# Reading an antibody interface on CsoR, edit by edit

The target is the copper-sensing transcriptional repressor CsoR: MTSYPPGGDARFMSHKKQHASHEDVSKRLKRAKGHLETVIKMIADERPCVDVARQLHAVTKALSAAKSVYIHDHIEHCLDGNHEELDLDEIKEITKYI

The starting binder is an antibody Fv: VH: QVQLQESGPGLVKPSETLSLTCTVSGFSIDWYVWHWVRQAPGKGLEWLGVIWPDGDTDYNTPFTSRLTISVDTSKNQFSLKLSSVTAADTAVYYCARSDDLEFDHWGQGTLVTVSS VL: EIVLTQSPDFQSVTPKEKVTITCRASQSIVYLVHWYQQKPDQSPKLLIKHAKTLQSGIPSRFSGSGSGTDFTLTINSLEAEDAATYYCQQEYSLLLTFGQGTKLEIK

Computed backbone of the complex, before any changes:
Amino acid sequence: MTSYPPGGDARFMSHKKQHASHEDVSKRLKRAKGHLETVIKMIADERPCVDVARQLHAVTKALSAAKSVYIHDHIEHCLDGNHEELDLDEIKEITKYI
Amino acid sequence: QVQLQESGPGLVKPSETLSLTCTVSGFSIDWYVWHWVRQAPGKGLEWLGVIWPDGDTDYNTPFTSRLTISVDTSKNQFSLKLSSVTAADTAVYYCARSDDLEFDHWGQGTLVTVSS
Amino acid sequence: EIVLTQSPDFQSVTPKEKVTITCRASQSIVYLVHWYQQKPDQSPKLLIKHAKTLQSGIPSRFSGSGSGTDFTLTINSLEAEDAATYYCQQEYSLLLTFGQGTKLEIK
């Protein structure tokens, strides 16, 4: 597995994206991941616990926002389709995670 | 208390670069998300861009080629450079803090006029 | 780009009355909207985040409601100090946008 270009899988570069919102959600998640790594470093550095708590709270809010965007976009997609039976069951399942 | 204060020249000539600095006191700049927002006279608020704790930036679409936001942690400052300015860039410029994307602290604002 | 359209642009109001300001998004933003107050010659101040959460230090006469595309800021029993311009702002898209503003003046 040595043929991947830097920063990505060649197979990923050839795939079409189905939703513009998936790219936005992925970007939100990548930033939340980087922010969480910063919080882990703050803990290791013994920073004041109020500062750590505030930043951890911000990461939690960012993840919640990303989840809301993802789930909401998926529900909108299902409601626009003609796959009535499957879409309804999927909507029921995914709304459990709101 | 967290305080944000914008500083920089109040008058900039067309085609030159608008440069502003936001000085942060009361907190370390390393731990928050920092934004620039502007307001043309008599107009509404316009988000310009953000610098994240990891140093990444995001800019509003009209500014992607002209705007640079950077941070100087040793001075507890972050800054804005907007190149090739015109009269349309005349505005009050605010720096702002967020934990994520809601602006919970704002600087006082500084008017920048682009004029010959 | 997500456009936020506020209504009304301007309203002259009597003290002690209830005031509603609306923010309509060009697409669903779920609950990812915030409200700001800006008094003349001052910086904006965050009033409400995530549609409904009143910020510390903001009078309880302010409240927010809505989800999806339609959001409302309510001021119960308006006071003279509430004369200001009010803005909504969305964070659903990382291209953050504000509404055009609603100016309230006291009769």

The site is mostly helical. It offers basic side chains (K27, R28, R31, K61 and the loop residue R47), small nonpolar ones (A62, A65, V69) and polar ones such as H35, S68 and H72.

Binder residues carry a VH or VL label and are numbered sequentially along each chain, while unlabeled residues belong to CsoR. All structures and changes in binding are computed predictions, with no measurement to confirm them. Each mutant is built on and compared with the current lead, initially the starting Fv.

## The CDR3 loops

The first mutant, VH D100Y with VL I29V, is a comparable predicted binder and is set aside. The tyrosine rests against A62 as the aspartate did, and neither side chain at VL 29 holds a lasting contact.

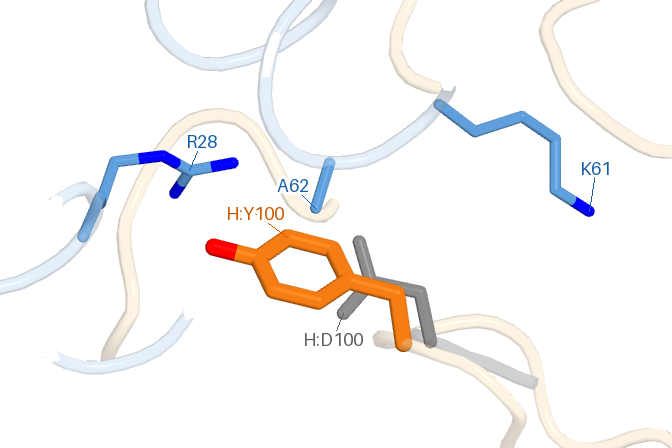
VH D100Y is shown near R28, K61 and A62, with the old side chain gray, the new one orange and target residues blue. Dashes in these pictures mark polar contacts in a single prediction; a bond that most other predictions lack is treated as absent in the text.

Combining VH D58I and VH E102D with VL Y92K and VL L94F also leaves predicted binding about level, so the lead stands. VH 58 gives up its salt bridges to K27 and R31, and VH 102 lets go of K61. In possible compensation, VL K92 pairs with D73, VL F94 reaches D24, and VH D54 picks up R31.

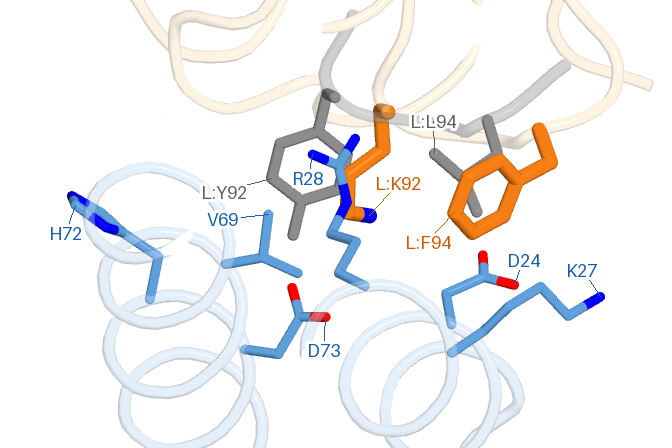
VL Y92K and VL L94F appear with target residues including D24, K27, R28 and D73.

VH D100I with VL V30T, VL Y92L and VL L94W makes a far poorer predicted binder. The original residues touch A62, H72, V69, K27 and R28, but the mutant cannot be placed reliably on CsoR, so contacts cannot explain the drop.

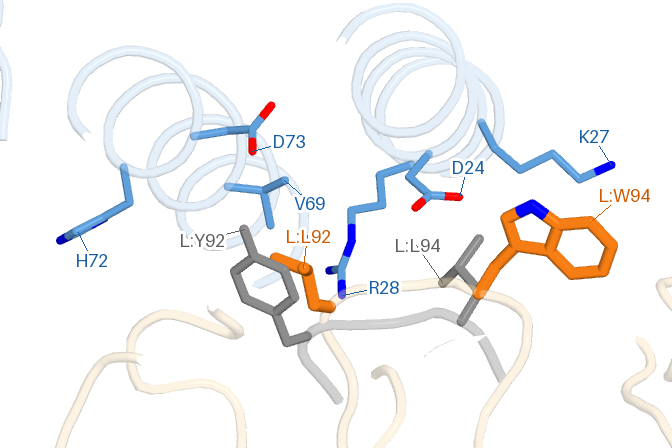
VL Y92L and VL L94W are drawn beside K27, R28, V69 and H72.

## The CDR1 loops and their neighbors

With VH S98G and VL V30S, the Fv is a better predicted binder and becomes the current lead. VL S30 keeps the valine's contact with H72 and adds a hydrogen bond to S68, while VL Y92 trades a hydrogen bond to R28 for one to the D73 backbone. A small hydroxyl plausibly suits this polar patch. VH 98 has no stable contact before or after, though glycine could matter through loop shape.

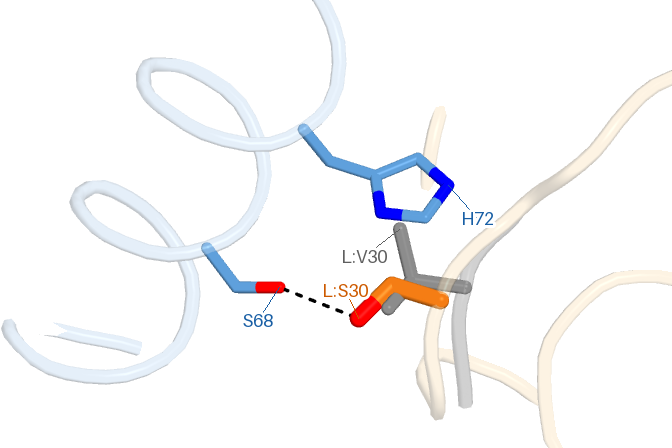
VL V30S is shown with S68 and H72.

Adding VH W31Y and VH L101Y gives a better predicted binder again, and both edits carry forward. VH Y31 stays against T38, meets Q55 and hydrogen bonds to R47. Where the leucine only grazed R28, VH Y101 lies against it and hydrogen bonds to R31. Tyrosine offers arginine both a flat ring and a hydroxyl, so either edit could be responsible.

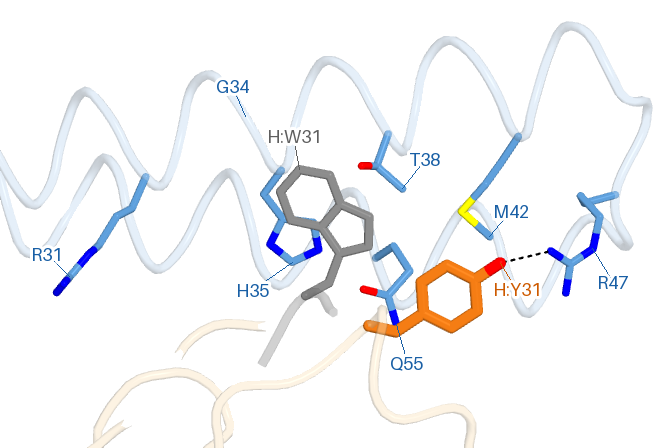
VH W31Y sits among target residues including T38, M42, R47 and Q55.

The mutant carrying VH D100Y, VH Y101L, VL I29V and VL S30I is a poorer predicted binder and is dropped. VH Y100 gains contacts with R31, A32 and H35, but VH L101 loses the hydrogen bond to R31 and VL I30 loses the one to S68. Those losses may outweigh what the ring adds.

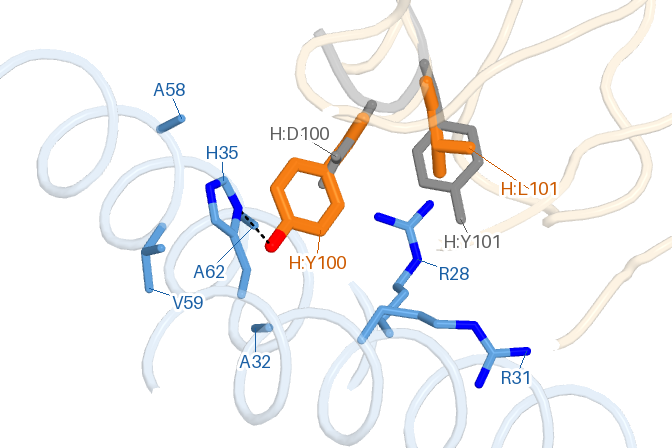
VH D100Y and VH Y101L appear with R28, R31, A32, H35 and A62.

## Around VH CDR2 and the CDR3 loops

VH E102Y alone is neither a better nor a poorer predicted binder, and is not kept. A hydrogen bond to K61 replaces the salt bridge, suggesting that a charge is optional here.

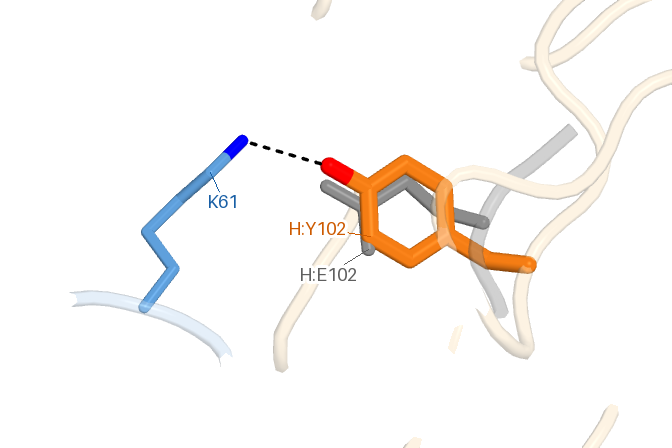
VH E102Y is drawn next to K61.

A poorer predicted binder results from VH D56T with VL Y92A, leaving the lead unchanged. VH T56 loses the salt bridge to R31. VL A92 only brushes R28 and V69, whereas the tyrosine covered V69 and H72 and bonded to the D73 backbone. The cost could come from the missing charge, the missing bulk or both.

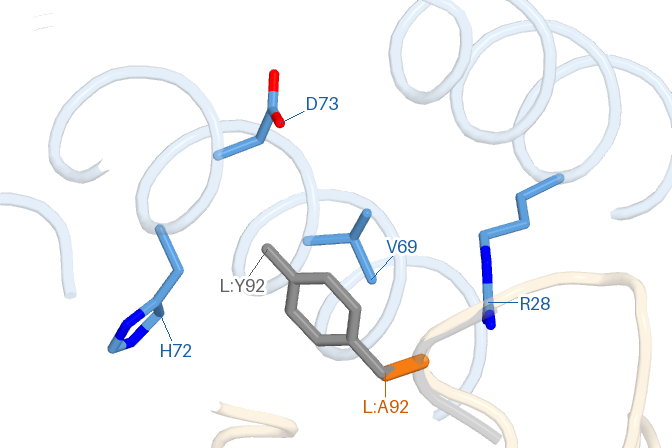
VL Y92A is shown with R28, V69, H72 and D73.

On its own, VH D100Y is a better predicted binder and becomes the current lead. The aspartate hardly reached A62, while the tyrosine settles against H35, A58 and A62 and hydrogen bonds to H35. A ring probably suits this alanine-lined surface better than a carboxylate does. Both earlier mutants with this edit also had VH L101 and VL V29 and lacked VL S30, so its benefit may depend on context.

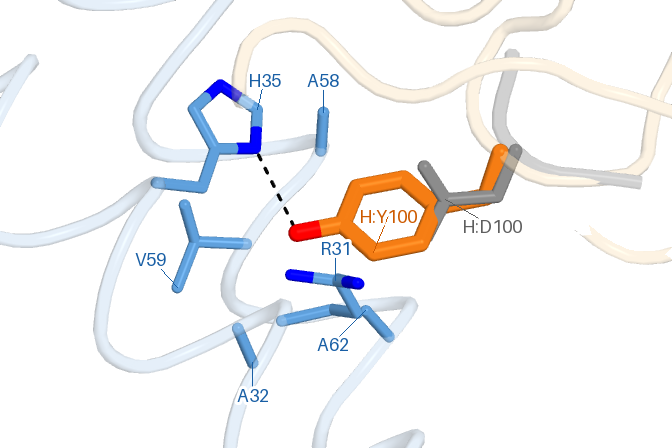
VH D100Y appears amid R31, A32, H35, A58, V59 and A62.

VH W52Y yields a similar predicted binder and is left behind. Either ring leans on R31, so the larger tryptophan seems unnecessary for that contact.

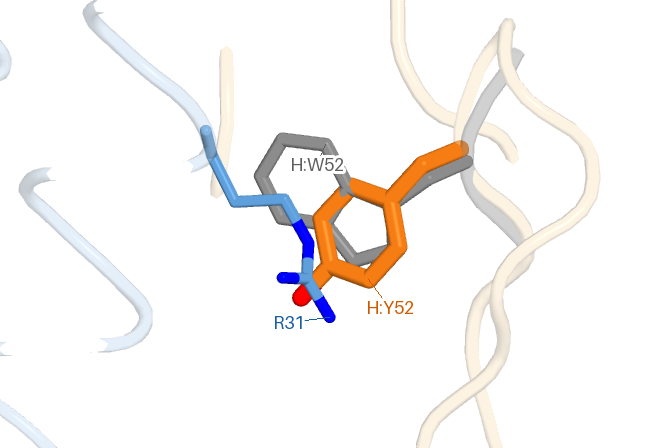
VH W52Y is drawn beside R31.

Pairing VH D54T with VH Y101H leaves predicted binding about the same, and the lead holds. VH 54 has no persistent contact in either form. In this comparison, both tyrosine and histidine at VH 101 merely skim R28.

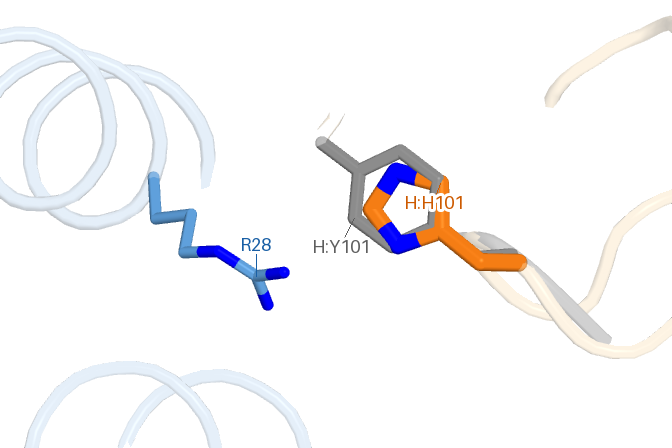
VH Y101H is shown near R28.

## Across the site, from R47 to H72

Together, VH Y31W, VH W52M, VH E102D and VL S28D make a better predicted binder, which takes over as the current lead. VH W31 lies against H35 and T38, giving up the hydrogen bond to R47, which now forms a salt bridge with VH D30. VH M52 keeps the R31 contact, VL D28 keeps the hydrogen bond to H72, and VL S30 gains its own to H72. The salt bridges from VH 99 and VH 102 to K61 disappear. With so much shifting, no single edit can take the credit.

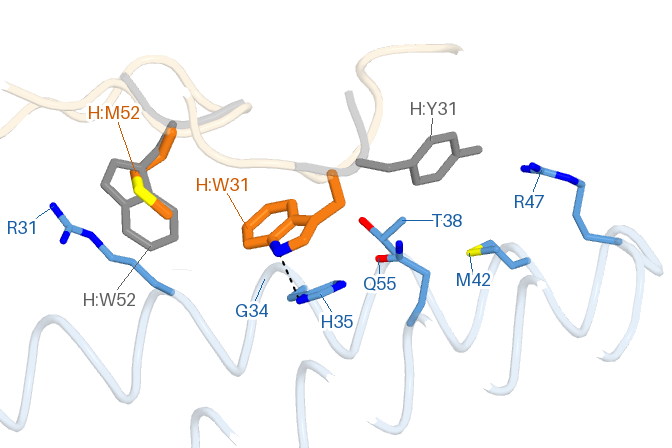
VH Y31W and VH W52M appear with R31, H35, T38, M42 and R47.

Reverting with VH M52W and VH D102E produces a comparable predicted binder, so the lead stays. The K61 salt bridges return, while VH Y101 loses its hold on R28 and R31. This hints that the preceding gain owes more to VH Y31W or VL S28D, though neither is tested alone.

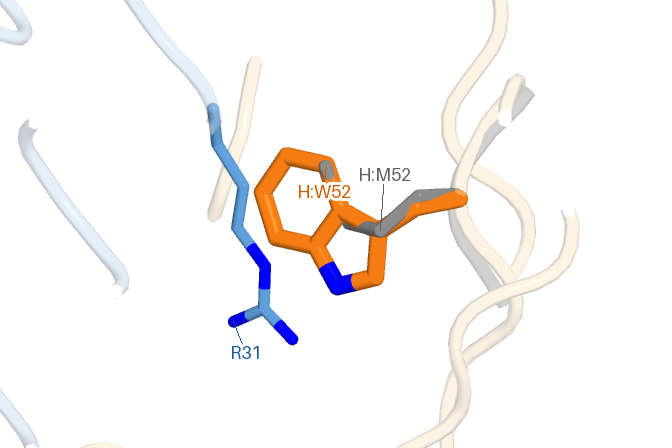
VH M52W is shown alongside R31.

VH D58W plus VL S30Y is a far poorer predicted binder. The edits remove the acid that pairs with K27 and R31 and the serine that bonds to S68 and H72. Large rings may crowd these spots, but without a trustworthy model of the complex that remains a guess.

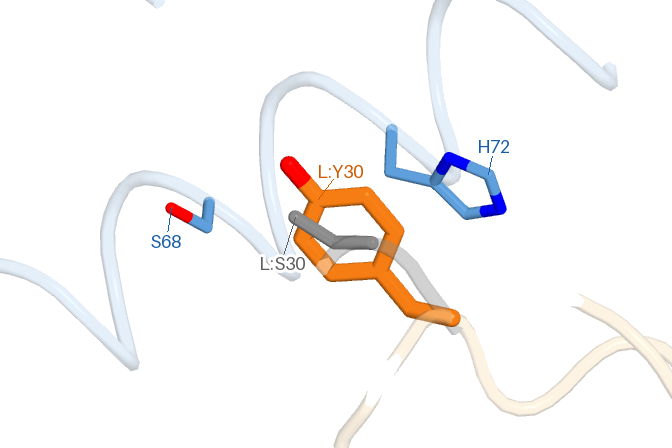
VL S30Y is drawn with S68 and H72.

With VL Y92F, the Fv is an essentially equal predicted binder, and the tyrosine stays. Phenylalanine loses the hydrogen bonds to D73 but still covers V69, H72 and D73, and its backbone still bonds to R28. The ring appears to matter more than the hydroxyl.

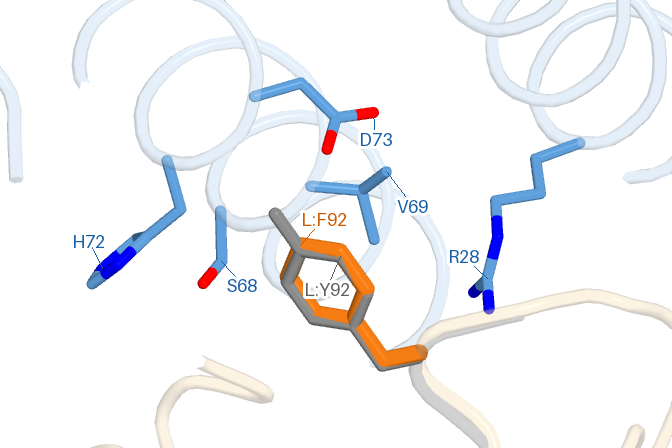
VL Y92F appears with R28, S68, V69, H72 and D73.

Combining VH D30N, VH D58Y and VH Y101N with VL Y92F gives a far poorer predicted binder. VH N30 loses the salt bridge to R47, VH Y58 loses those to K27 and R31, and VH N101 makes only glancing contact with R28 and R31. Since VL Y92F alone changes little, the VH edits are the likely cause, perhaps by leaving the basic residues poorly partnered.

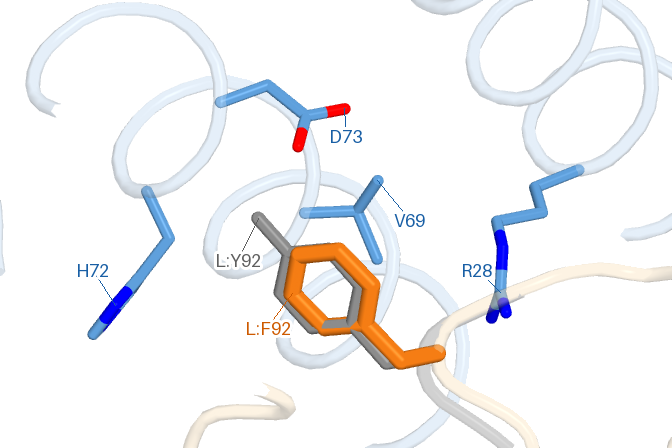
VL Y92F is shown beside R28, V69, H72 and D73.

## The whole interface

The best design is the lead formed by VH Y31W, VH W52M, VH E102D and VL S28D: VH: QVQLQESGPGLVKPSETLSLTCTVSGFSIDWYVWHWVRQAPGKGLEWLGVIMPDGDTDYNTPFTSRLTISVDTSKNQFSLKLSSVTAADTAVYYCARGDYYDFDHWGQGTLVTVSS VL: EIVLTQSPDFQSVTPKEKVTITCRASQDISYLVHWYQQKPDQSPKLLIKHAKTLQSGIPSRFSGSGSGTDFTLTINSLEAEDAATYYCQQEYSLLLTFGQGTKLEIK

It is a far better predicted binder than the start, from which it differs by VH W52M, VH S98G, VH D100Y, VH L101Y, VH E102D, VL S28D and VL V30S. VH 31 is back to its original tryptophan.

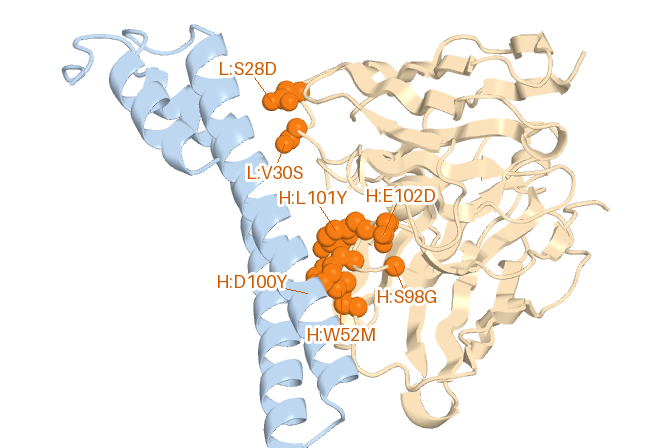
The final complex shows CsoR in pale blue and the binder in pale orange, with side chains that differ from the start as orange spheres.

The predictions favor acids facing CsoR's basic residues: VH D30 at R47, VH D56 and VH D58 around K27 and R31, and VL E91 at R28. They also favor aromatic rings along the helices, with VH W31 on H35 and T38, VH Y100 on H35 and A62, VH Y101 by R28 and R31, and VL Y92 over V69 and H72. Of these, VH Y100 has the cleanest support. Near S68 and H72, the preferred side chains are small and polar, as in VL S30 and VL D28.

VH 52 accepts methionine or an aromatic ring, and a salt bridge to K61 looks dispensable. The changes to avoid, all inferred from combined edits, are a bulky ring at VH 58, a larger residue in place of VL S30, alanine or leucine at VL 92, and removing acids from the basic patch without giving it other partners.